The target is the ribosomal silencing factor RsfS from a Spirochaetaceae bacterium. Its binding site combines loops, strands and helices, with aromatic and aliphatic side chains among charged ones. The binder is a nanobody, numbered sequentially rather than by an antibody scheme. All structures and binding outcomes here are predicted, not measured.

Target sequence: MEQLSDREQIMDCARLLAEHKGEQTIALYVGAVCSFTDYIVITTANSSGHARGLQNHLQQFLHERGLTPLNGYKRHEESSWNLVDLGFAVVHIMSREAREFYELENLWFSGDEVFRSPAG

Starting nanobody: QVQLQESGGGLVQPGGSLRLSCAASGSISSLDNVGWYRQAPGKQREPVAISVSGRPPNYAEPVKGRFTISRDNAQNKVYLQMNSLKPEDTAVYYCWLLQRNSYPPSWGQGTQVTVSS

Folding the sequences together gives this model.
Amino acid sequence: MEQLSDREQIMDCARLLAEHKGEQTIALYVGAVCSFTDYIVITTANSSGHARGLQNHLQQFLHERGLTPLNGYKRHEESSWNLVDLGFAVVHIMSREAREFYELENLWFSGDEVFRSPAG
Amino acid sequence: QVQLQESGGGLVQPGGSLRLSCAASGSISSLDNVGWYRQAPGKQREPVAISVSGRPPNYAEPVKGRFTISRDNAQNKVYLQMNSLKPEDTAVYYCWLLQRNSYPPSWGQGTQVTVSS
């Protein structure tokens, strides 16, 4: 039997999102540069329907791994940015427009990349 | 809701110093995760400094050794001490605050720093 580390869990999570066509999926270790979490996953959805699909796949993945979101995973009306807070990690599903506007990954310019989906 | 207000910018000679302040107000849980970035006209935003409580600060290479980030938790203020200023430091400087329950990060309207003789 093998116990998955937080790092392995997040790499699996990021891979799941990329396999379901989340574009430019990355995962960063941010424990040294973020006060409340250790990992950030960011992926891009190309439509509100795609974003909902990614959220559904993520929710199933979390359920299968016994991981429960701290924010109670509540669907919001904003389809351009969806957040799932796992405590040890936060997962962001964003539209391309929101991702470019906020440049969220720049807040952690010193973070260590642990996953990046293949370039297209 | 968090509001950030930067101040302390201005015109300064090369080699001079400025201290920027950022006043945070509103729904603030802590100043545990703060930073600065800057944007010069016609250029992309670039990071300047990150401070996380209990950790050494992180600085972008162009400013290492010249800039120092600090905070005053009692007054909800973040500071950027800028020494040995160069023309290349000319930009609008923005502070930001990241809190677990406030995405996207909060940032202010910025303060202009101009380094010119």
């Amino acid at each position: 039997m093998e116990q998955l580390s937080d790092r392995e869990q997040i790499m699996d999570c990021a891979r799941l999102l990329a396999e379901h066509k989340g574009e430019q999926t990355i995962a960063l270790y941010v424990g040294a540069v973020c006060s409340f979490t250790d990992y950030i996953v960011i992926t891009t959805a190309n439509s509100s329907g795609h974003a909902r699909g990614l959220q559904n796949h993520l929710q199933q993945f979390l359920h299968e791994r016994g991981l429960t979101p701290l924010n109670g995973y509540k669907r919001h009306e904003e389809s351009s940015w969806n957040l799932v807070d796992l405590g040890f990690a936060v997962v962001h599903i964003m539209s391309r427009e929101a991702r470019e506007f906020y440049e969220l990954e720049n807040l952690w310019f010193s973070g260590d990349e642990v996953f990046r989906s293949p370039a297209g | 809701q968090v509001q950030l207000q930067e101040s302390g910018g201005g015109l300064v000679q090369p080699g001079g110093s400025l201290r920027l302040s950022c006043a945070a107000s509103g729904s603030i849980s802590s100043l545990d995760n703060v930073g600065w970035y800057r944007q010069a006209p016609g250029k992309q935003r670039e990071p300047v400094a990150i401070s996380v409580s209990g950790r050494p600060p992180n600085y972008a290479e162009p400013v290492k050794g010249r800039f120092t980030i600090s905070r005053d938790n009692a007054q909800n203020k973040v500071y950027l001490q800028m020494n040995s200023l160069k023309p290349e430091d000319t930009a609008v400087y923005y502070c930001w605050l990241l809190q677990r329950n406030s995405y996207p990060p909060s940032w202010g309207q910025g303060t202009q720093v101009t380094v010119s003789s």

## Round 1: N33I/V52L/Y103T

The prediction is that N33I/V52L/Y103T weakens binding. In CDR1, Ile33 loses asparagine's hydrogen bond to the backbone of target Ser35. In CDR2, Leu52 leaves target Val33, Cys34 and Ser35, while the smaller Thr103 in CDR3 gives up target Phe36 and His92. The pose shifts, and the starting design remains the current lead.

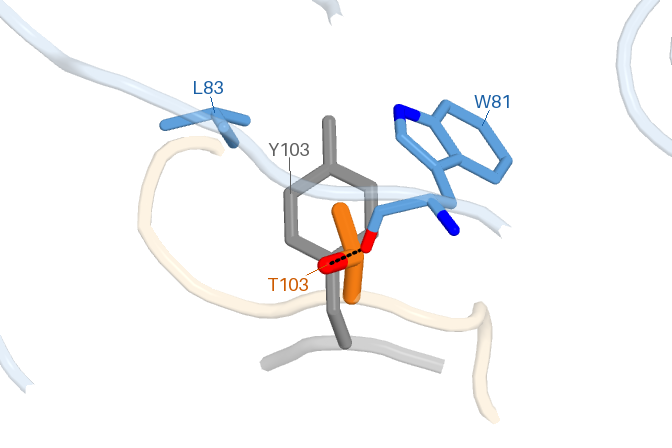
Y103T near target Trp81 and Leu83, with the old binder superposed on the new pose (old side chain gray, new orange, target blue). The close-ups each come from a single predicted structure, whose polar contacts are dashed; the description keeps to bonds found in a majority of the models.

## Round 2: W96R/L98I

W96R/L98I is expected to strengthen the complex. In CDR3, Arg96 retains tryptophan's contact with target Leu107, and Ile98 adds that leucine to its partners, target Phe36 and Trp108. Framework Tyr37 gains a hydrogen bond to the same leucine's backbone. Closer engagement of this hydrophobic patch may explain the gain, and both changes are kept.

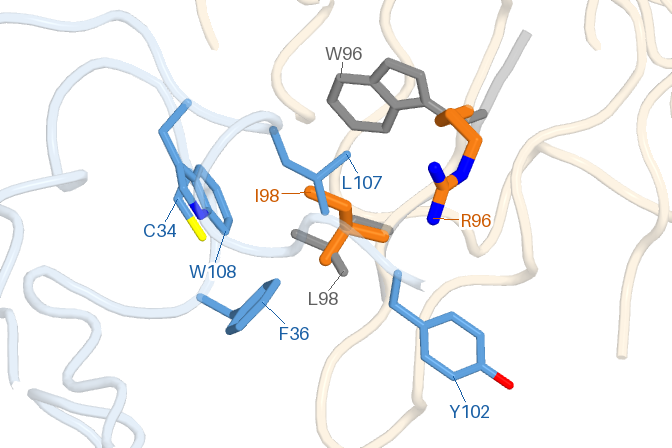
W96R/L98I beside target Phe36, Leu107 and Trp108.

## Round 3: S53T/Y59W

In the S53T/Y59W variant, predicted recognition improves over the current lead. Both positions are peripheral in CDR2: Thr53 loses serine's faint contact with target Ser35, and Trp59, like tyrosine, only grazes target Phe109. These contacts do not explain the result, although binder Arg55 gains a hydrogen bond to the backbone of target Ala32. Both changes carry forward.

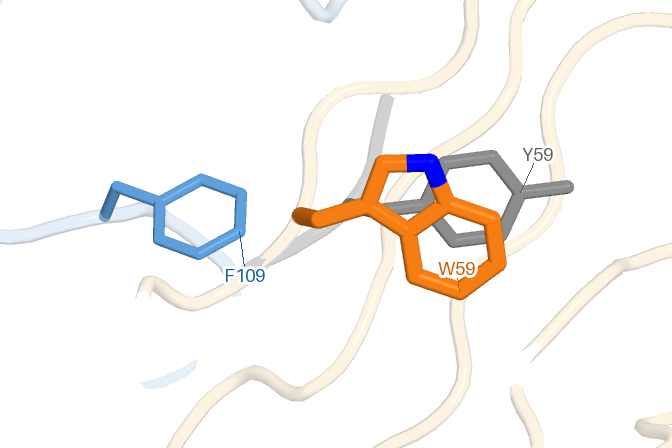
Y59W near target Phe109.

## Round 4: R96L/R100Q

R96L/R100Q probably impairs binding severely. Leu96 still touches target Leu107, but neutral Gln100 replaces the salt bridge to target Asp85 with a hydrogen bond and no longer bonds to the backbone of target Phe36. Lost charge pairing is a plausible cause, though both arginines go at once.

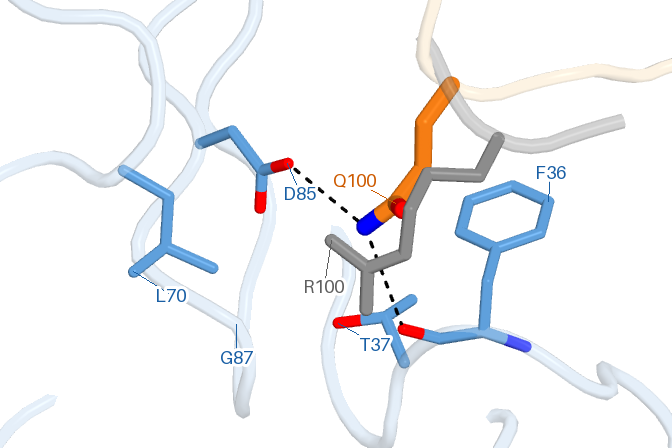
R100Q near target Phe36 and Asp85.

## Round 5: I98L/Y103W

In terms of predicted binding, I98L/Y103W is about level with the current lead. Leu98 loses target Phe36, while Trp103 picks it up, along with target His92, but forfeits a hydrogen bond to the backbone of target Trp81. The effects may cancel, and neither change is kept.

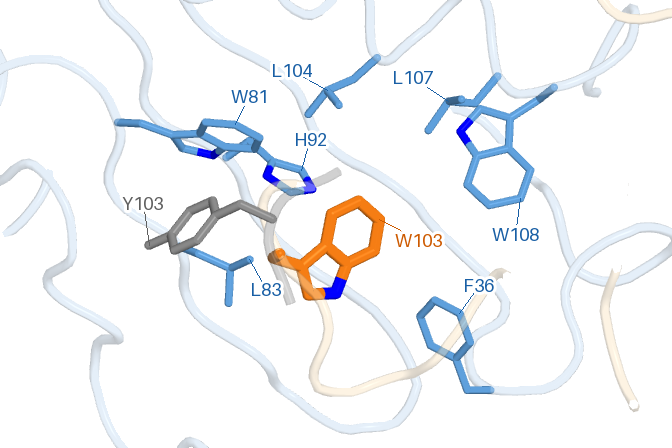
Y103W among target Phe36, Trp81, Leu83 and His92.

## Round 6: R96W/R100F

The prediction is that R96W/R100F greatly weakens binding. No reliable pose emerges, so new contacts cannot be assigned. Both arginines are again removed, and phenylalanine has no charge with which to pair with target Asp85.

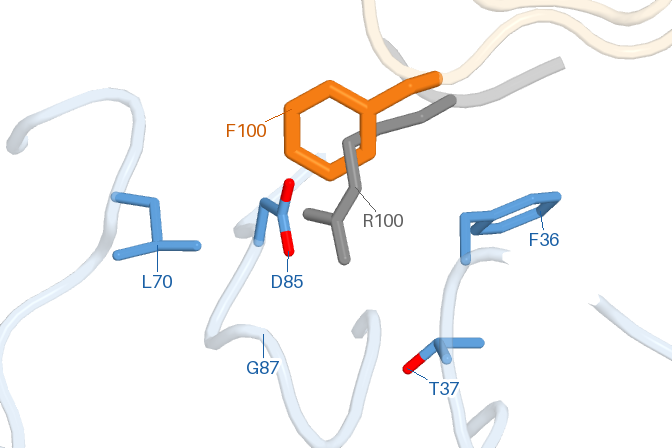
R100F near target Phe36 and Asp85.

## Round 7: I98F/Y103S

I98F/Y103S is expected to weaken the complex greatly. Phe98 keeps target Phe36 and Trp108 and adds Leu107, but Ser103 makes no lasting contact where tyrosine lay against target Trp81 and Leu83. Uncovering these strand residues seems the likelier cost.

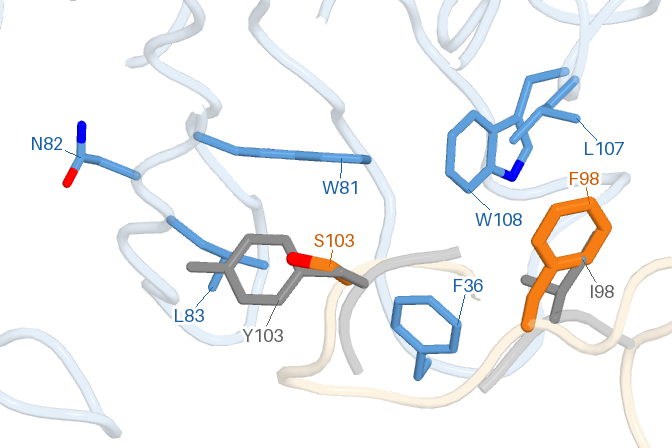
I98F/Y103S with target Phe36, Trp81, Leu83 and Trp108.

## Round 8: I50Y/Y103K/S106M

In the I50Y/Y103K/S106M variant, predicted recognition is far poorer. Tyr50 in CDR2 preserves isoleucine's packing and adds a hydrogen bond to the backbone of target Val33. In CDR3, however, Lys103 loses target Leu83 and Met106 loses target Tyr102. Reduced packing there may outweigh the new bond.

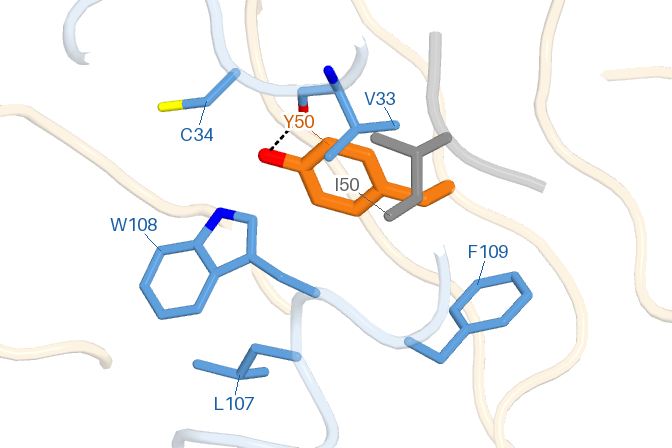
I50Y beside target Val33 and Phe109.

## Round 9: N58G/N101S/P104V

N58G/N101S/P104V probably impairs binding. Gly58 gives up asparagine's packing on target Val33 and its bond to the backbone of target Ala32. Ser101 loses a marginal contact with target Asp85, and Val104 trades target Leu104 and Leu107 for Tyr102. With losses in both CDR2 and CDR3, no single cause stands out.

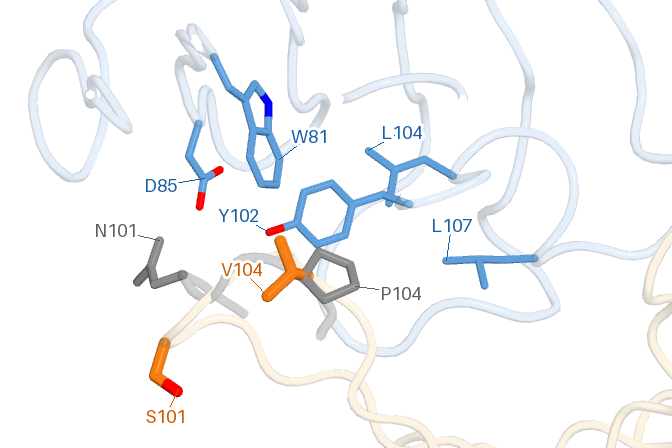
N101S/P104V with target Trp81, Asp85, Tyr102, Leu104 and Leu107.

## Round 10: I98W/Y103F/S106R

In terms of predicted binding, I98W/Y103F/S106R improves on the current lead. Trp98 holds target Phe36 and exchanges Trp108 for Leu107. Phe103 loses a backbone hydrogen bond but extends from target Trp81 and Leu83 onto Lys74, Arg75 and His76. Arg106 keeps target Phe101 and Tyr102 and adds a salt bridge to Glu78. Broader packing and charge pairing may both contribute, and all three changes are kept.

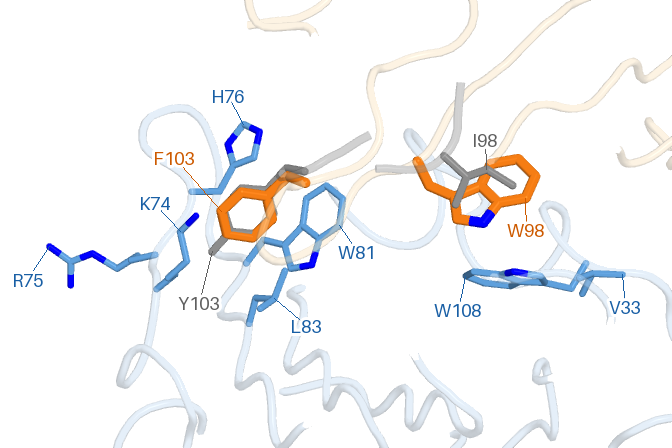
I98W/Y103F with target Lys74, Arg75, His76, Trp81, Leu83 and Trp108.

## Round 11: V52I/F103E

The prediction is that V52I/F103E greatly weakens binding. Ile52 touches the same target residues as valine, whereas Glu103 retains only target Trp81. Despite the basic residues nearby, a carboxylate appears to be a poor substitute for the ring's broad nonpolar face.

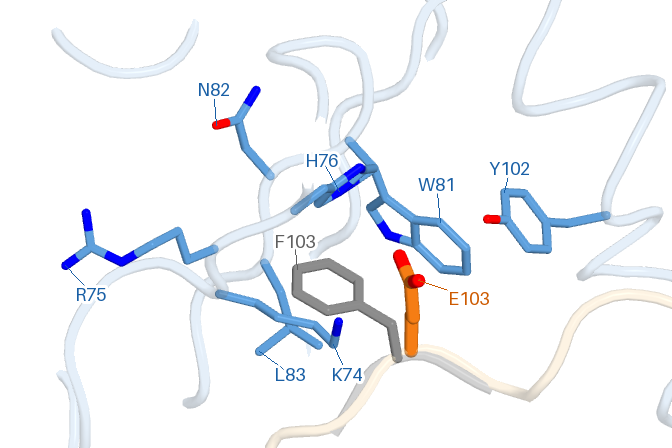
F103E near target Lys74, Arg75, His76, Trp81 and Leu83.

## Round 12: R55V/Q99T

R55V/Q99T is expected to weaken the complex greatly. Arg55 hydrogen-bonds to the backbone of target Gly31 and Cys34, which the short, nonpolar Val55 side chain cannot do. Thr99 remains as marginal to target Phe36 as glutamine, pointing toward the lost arginine as the cause.

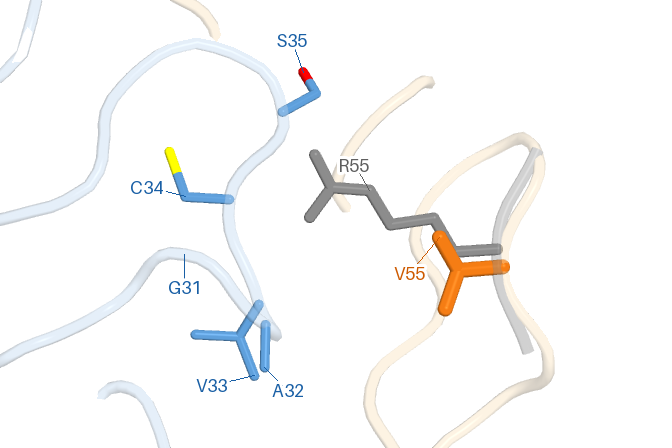
R55V beside the target loop from Gly31 to Ser35.

## Round 13: R100K/P104M

In the R100K/P104M variant, predicted recognition improves over the current lead. Lys100 preserves the salt bridge to target Asp85 and packing on target Phe36, though not the backbone bond. Met104 leaves target Trp81 but keeps Leu104 and Leu107. The benefit may be indirect, since binder Trp98 gains a bond to the backbone of target Val33 and binder Trp107 reaches target Phe101 and Leu107. Both changes carry forward.

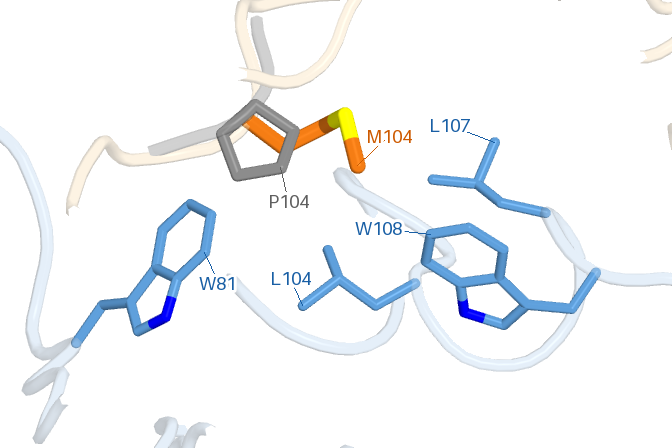
P104M near target Trp81, Leu104 and Leu107.

## Round 14: R55V/N101G

R55V/N101G probably impairs binding severely. The variant yields no trustworthy pose. It removes the arginine that bonds to the backbone of target Gly31 and the asparagine that rests on target Asn71, and glycine may also loosen CDR3.

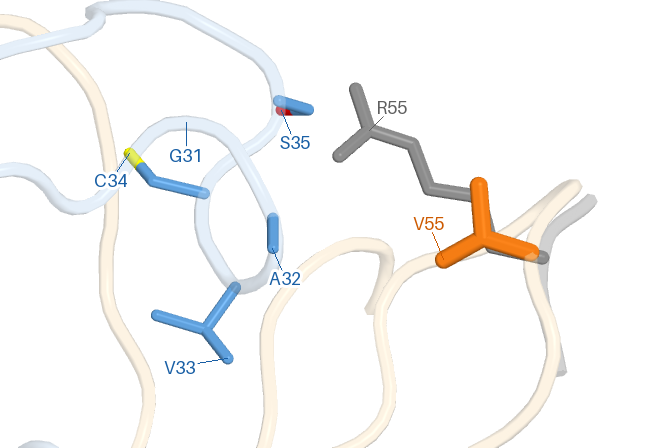
R55V near target Gly31 to Ser35, with the variant superposed on the earlier pose.

## Round 15: R55N/F103I

In terms of predicted binding, R55N/F103I is a large step backward. Asn55 bonds to the backbone of target Ala32 instead of Gly31, and Ile103 keeps only target His76 and Trp81. Binder Lys100 also loses its salt bridge. Hydrophobicity alone may not suffice at position 103.

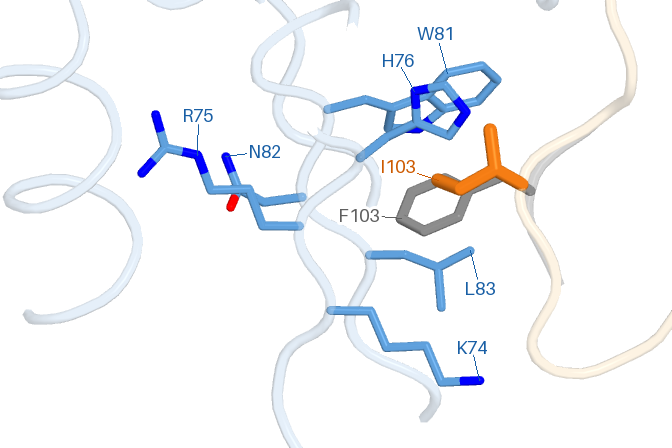
F103I near target Lys74, Arg75, His76, Trp81 and Leu83.

## Round 16: N58T/F103Y

The prediction is that N58T/F103Y greatly weakens binding. Thr58 keeps target Phe109 and adds Val33, but Tyr103 touches only target Leu83, and binder Asn33 loses its bonds to target Ser35. Tyrosine served in earlier leads, so its hydroxyl may fit poorly only in the altered CDR3.

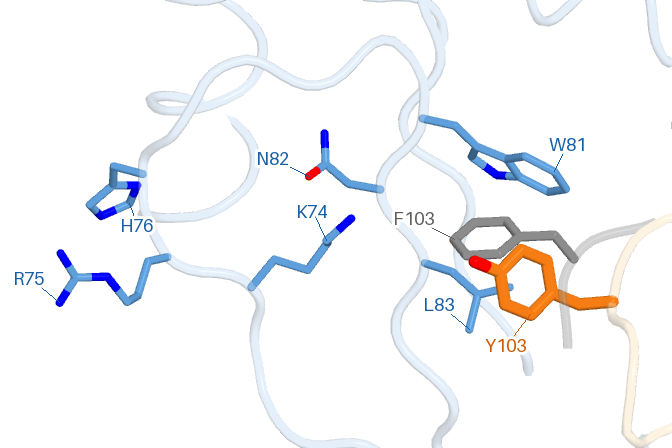
F103Y near target Lys74, Arg75, His76, Trp81 and Leu83.

## Round 17: N58G/R96I

N58G/R96I is expected to weaken the complex greatly. No dependable pose is found. Glycine has no side chain to place against target Phe109, and isoleucine cannot reproduce the arginine side chain's hydrogen bonding, which may account for the lead's bond from position 96 to the backbone of target Tyr102.

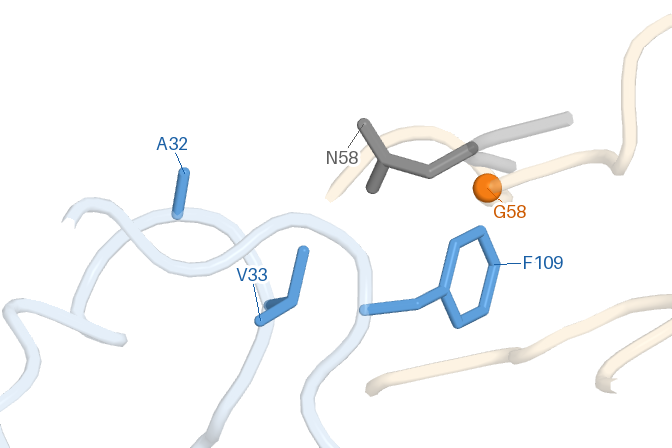
N58G near target Ala32, Val33 and Phe109.

## Round 18: D32P/F103H

In the D32P/F103H variant, predicted recognition is far poorer. Pro32 loses only a slight contact with target Ser35, but its neighbor Asn33 loses its hydrogen bonds to that serine, perhaps because proline constrains CDR1. The smaller, more polar His103 bonds to the backbone of target Trp81 yet abandons phenylalanine's other partners.

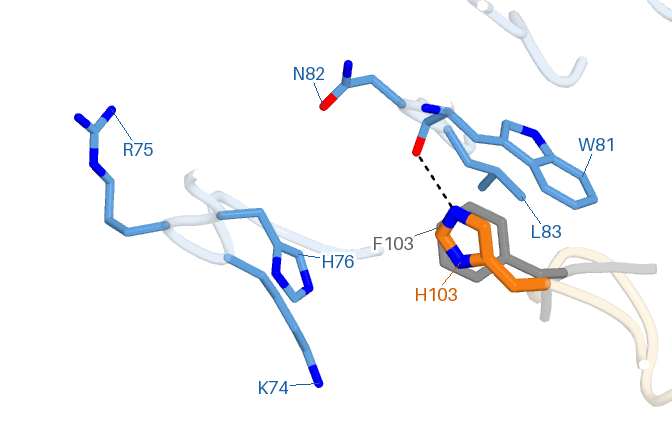
F103H near target Lys74, Arg75, His76, Trp81 and Leu83.

## What the predictions favor

The best design is the lead from round 13, carrying S53T/Y59W/W96R/L98W/R100K/Y103F/P104M/S106R. It is predicted to bind far better than the starting nanobody, with a confidently modelled interface.

Final nanobody: QVQLQESGGGLVQPGGSLRLSCAASGSISSLDNVGWYRQAPGKQREPVAISVTGRPPNWAEPVKGRFTISRDNAQNKVYLQMNSLKPEDTAVYYCRLWQKNSFMPRWGQGTQVTVSS

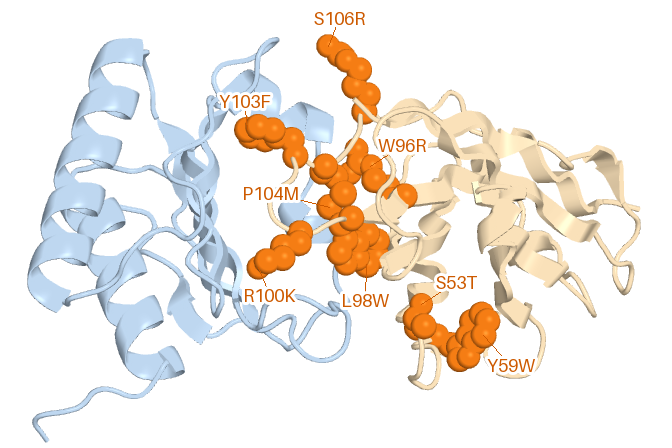
The final complex, with the target pale blue, the binder pale orange and side chains that differ from the start as orange spheres.

Because changes came in groups, individual preferences remain inferences. The predictions favor a CDR3 that covers the target's nonpolar surface: Phe103 across target Lys74 to His76, Trp81 and Leu83, Trp98 against target Phe36 and Trp108, and Met104 against target Leu104 and Leu107. They also favor a positive charge at binder position 100 for target Asp85, Arg96 reaching the backbone of target Tyr102, and Arg106 lying on target Phe101 and Tyr102.

Along the target loop from Gly31 to Phe36, the favored binder offers hydrogen bonds from Asn33 and Arg55 and compact packing from Ile50 and Val52, with Asn58 against target Phe109. The predictions disfavor replacing Arg55 or Arg96 with neutral residues, neutralizing position 100, reducing position 58 to glycine, and placing small, charged or aliphatic residues at position 103. Once Phe103 is established, even variants bearing tyrosine or histidine there fare much worse.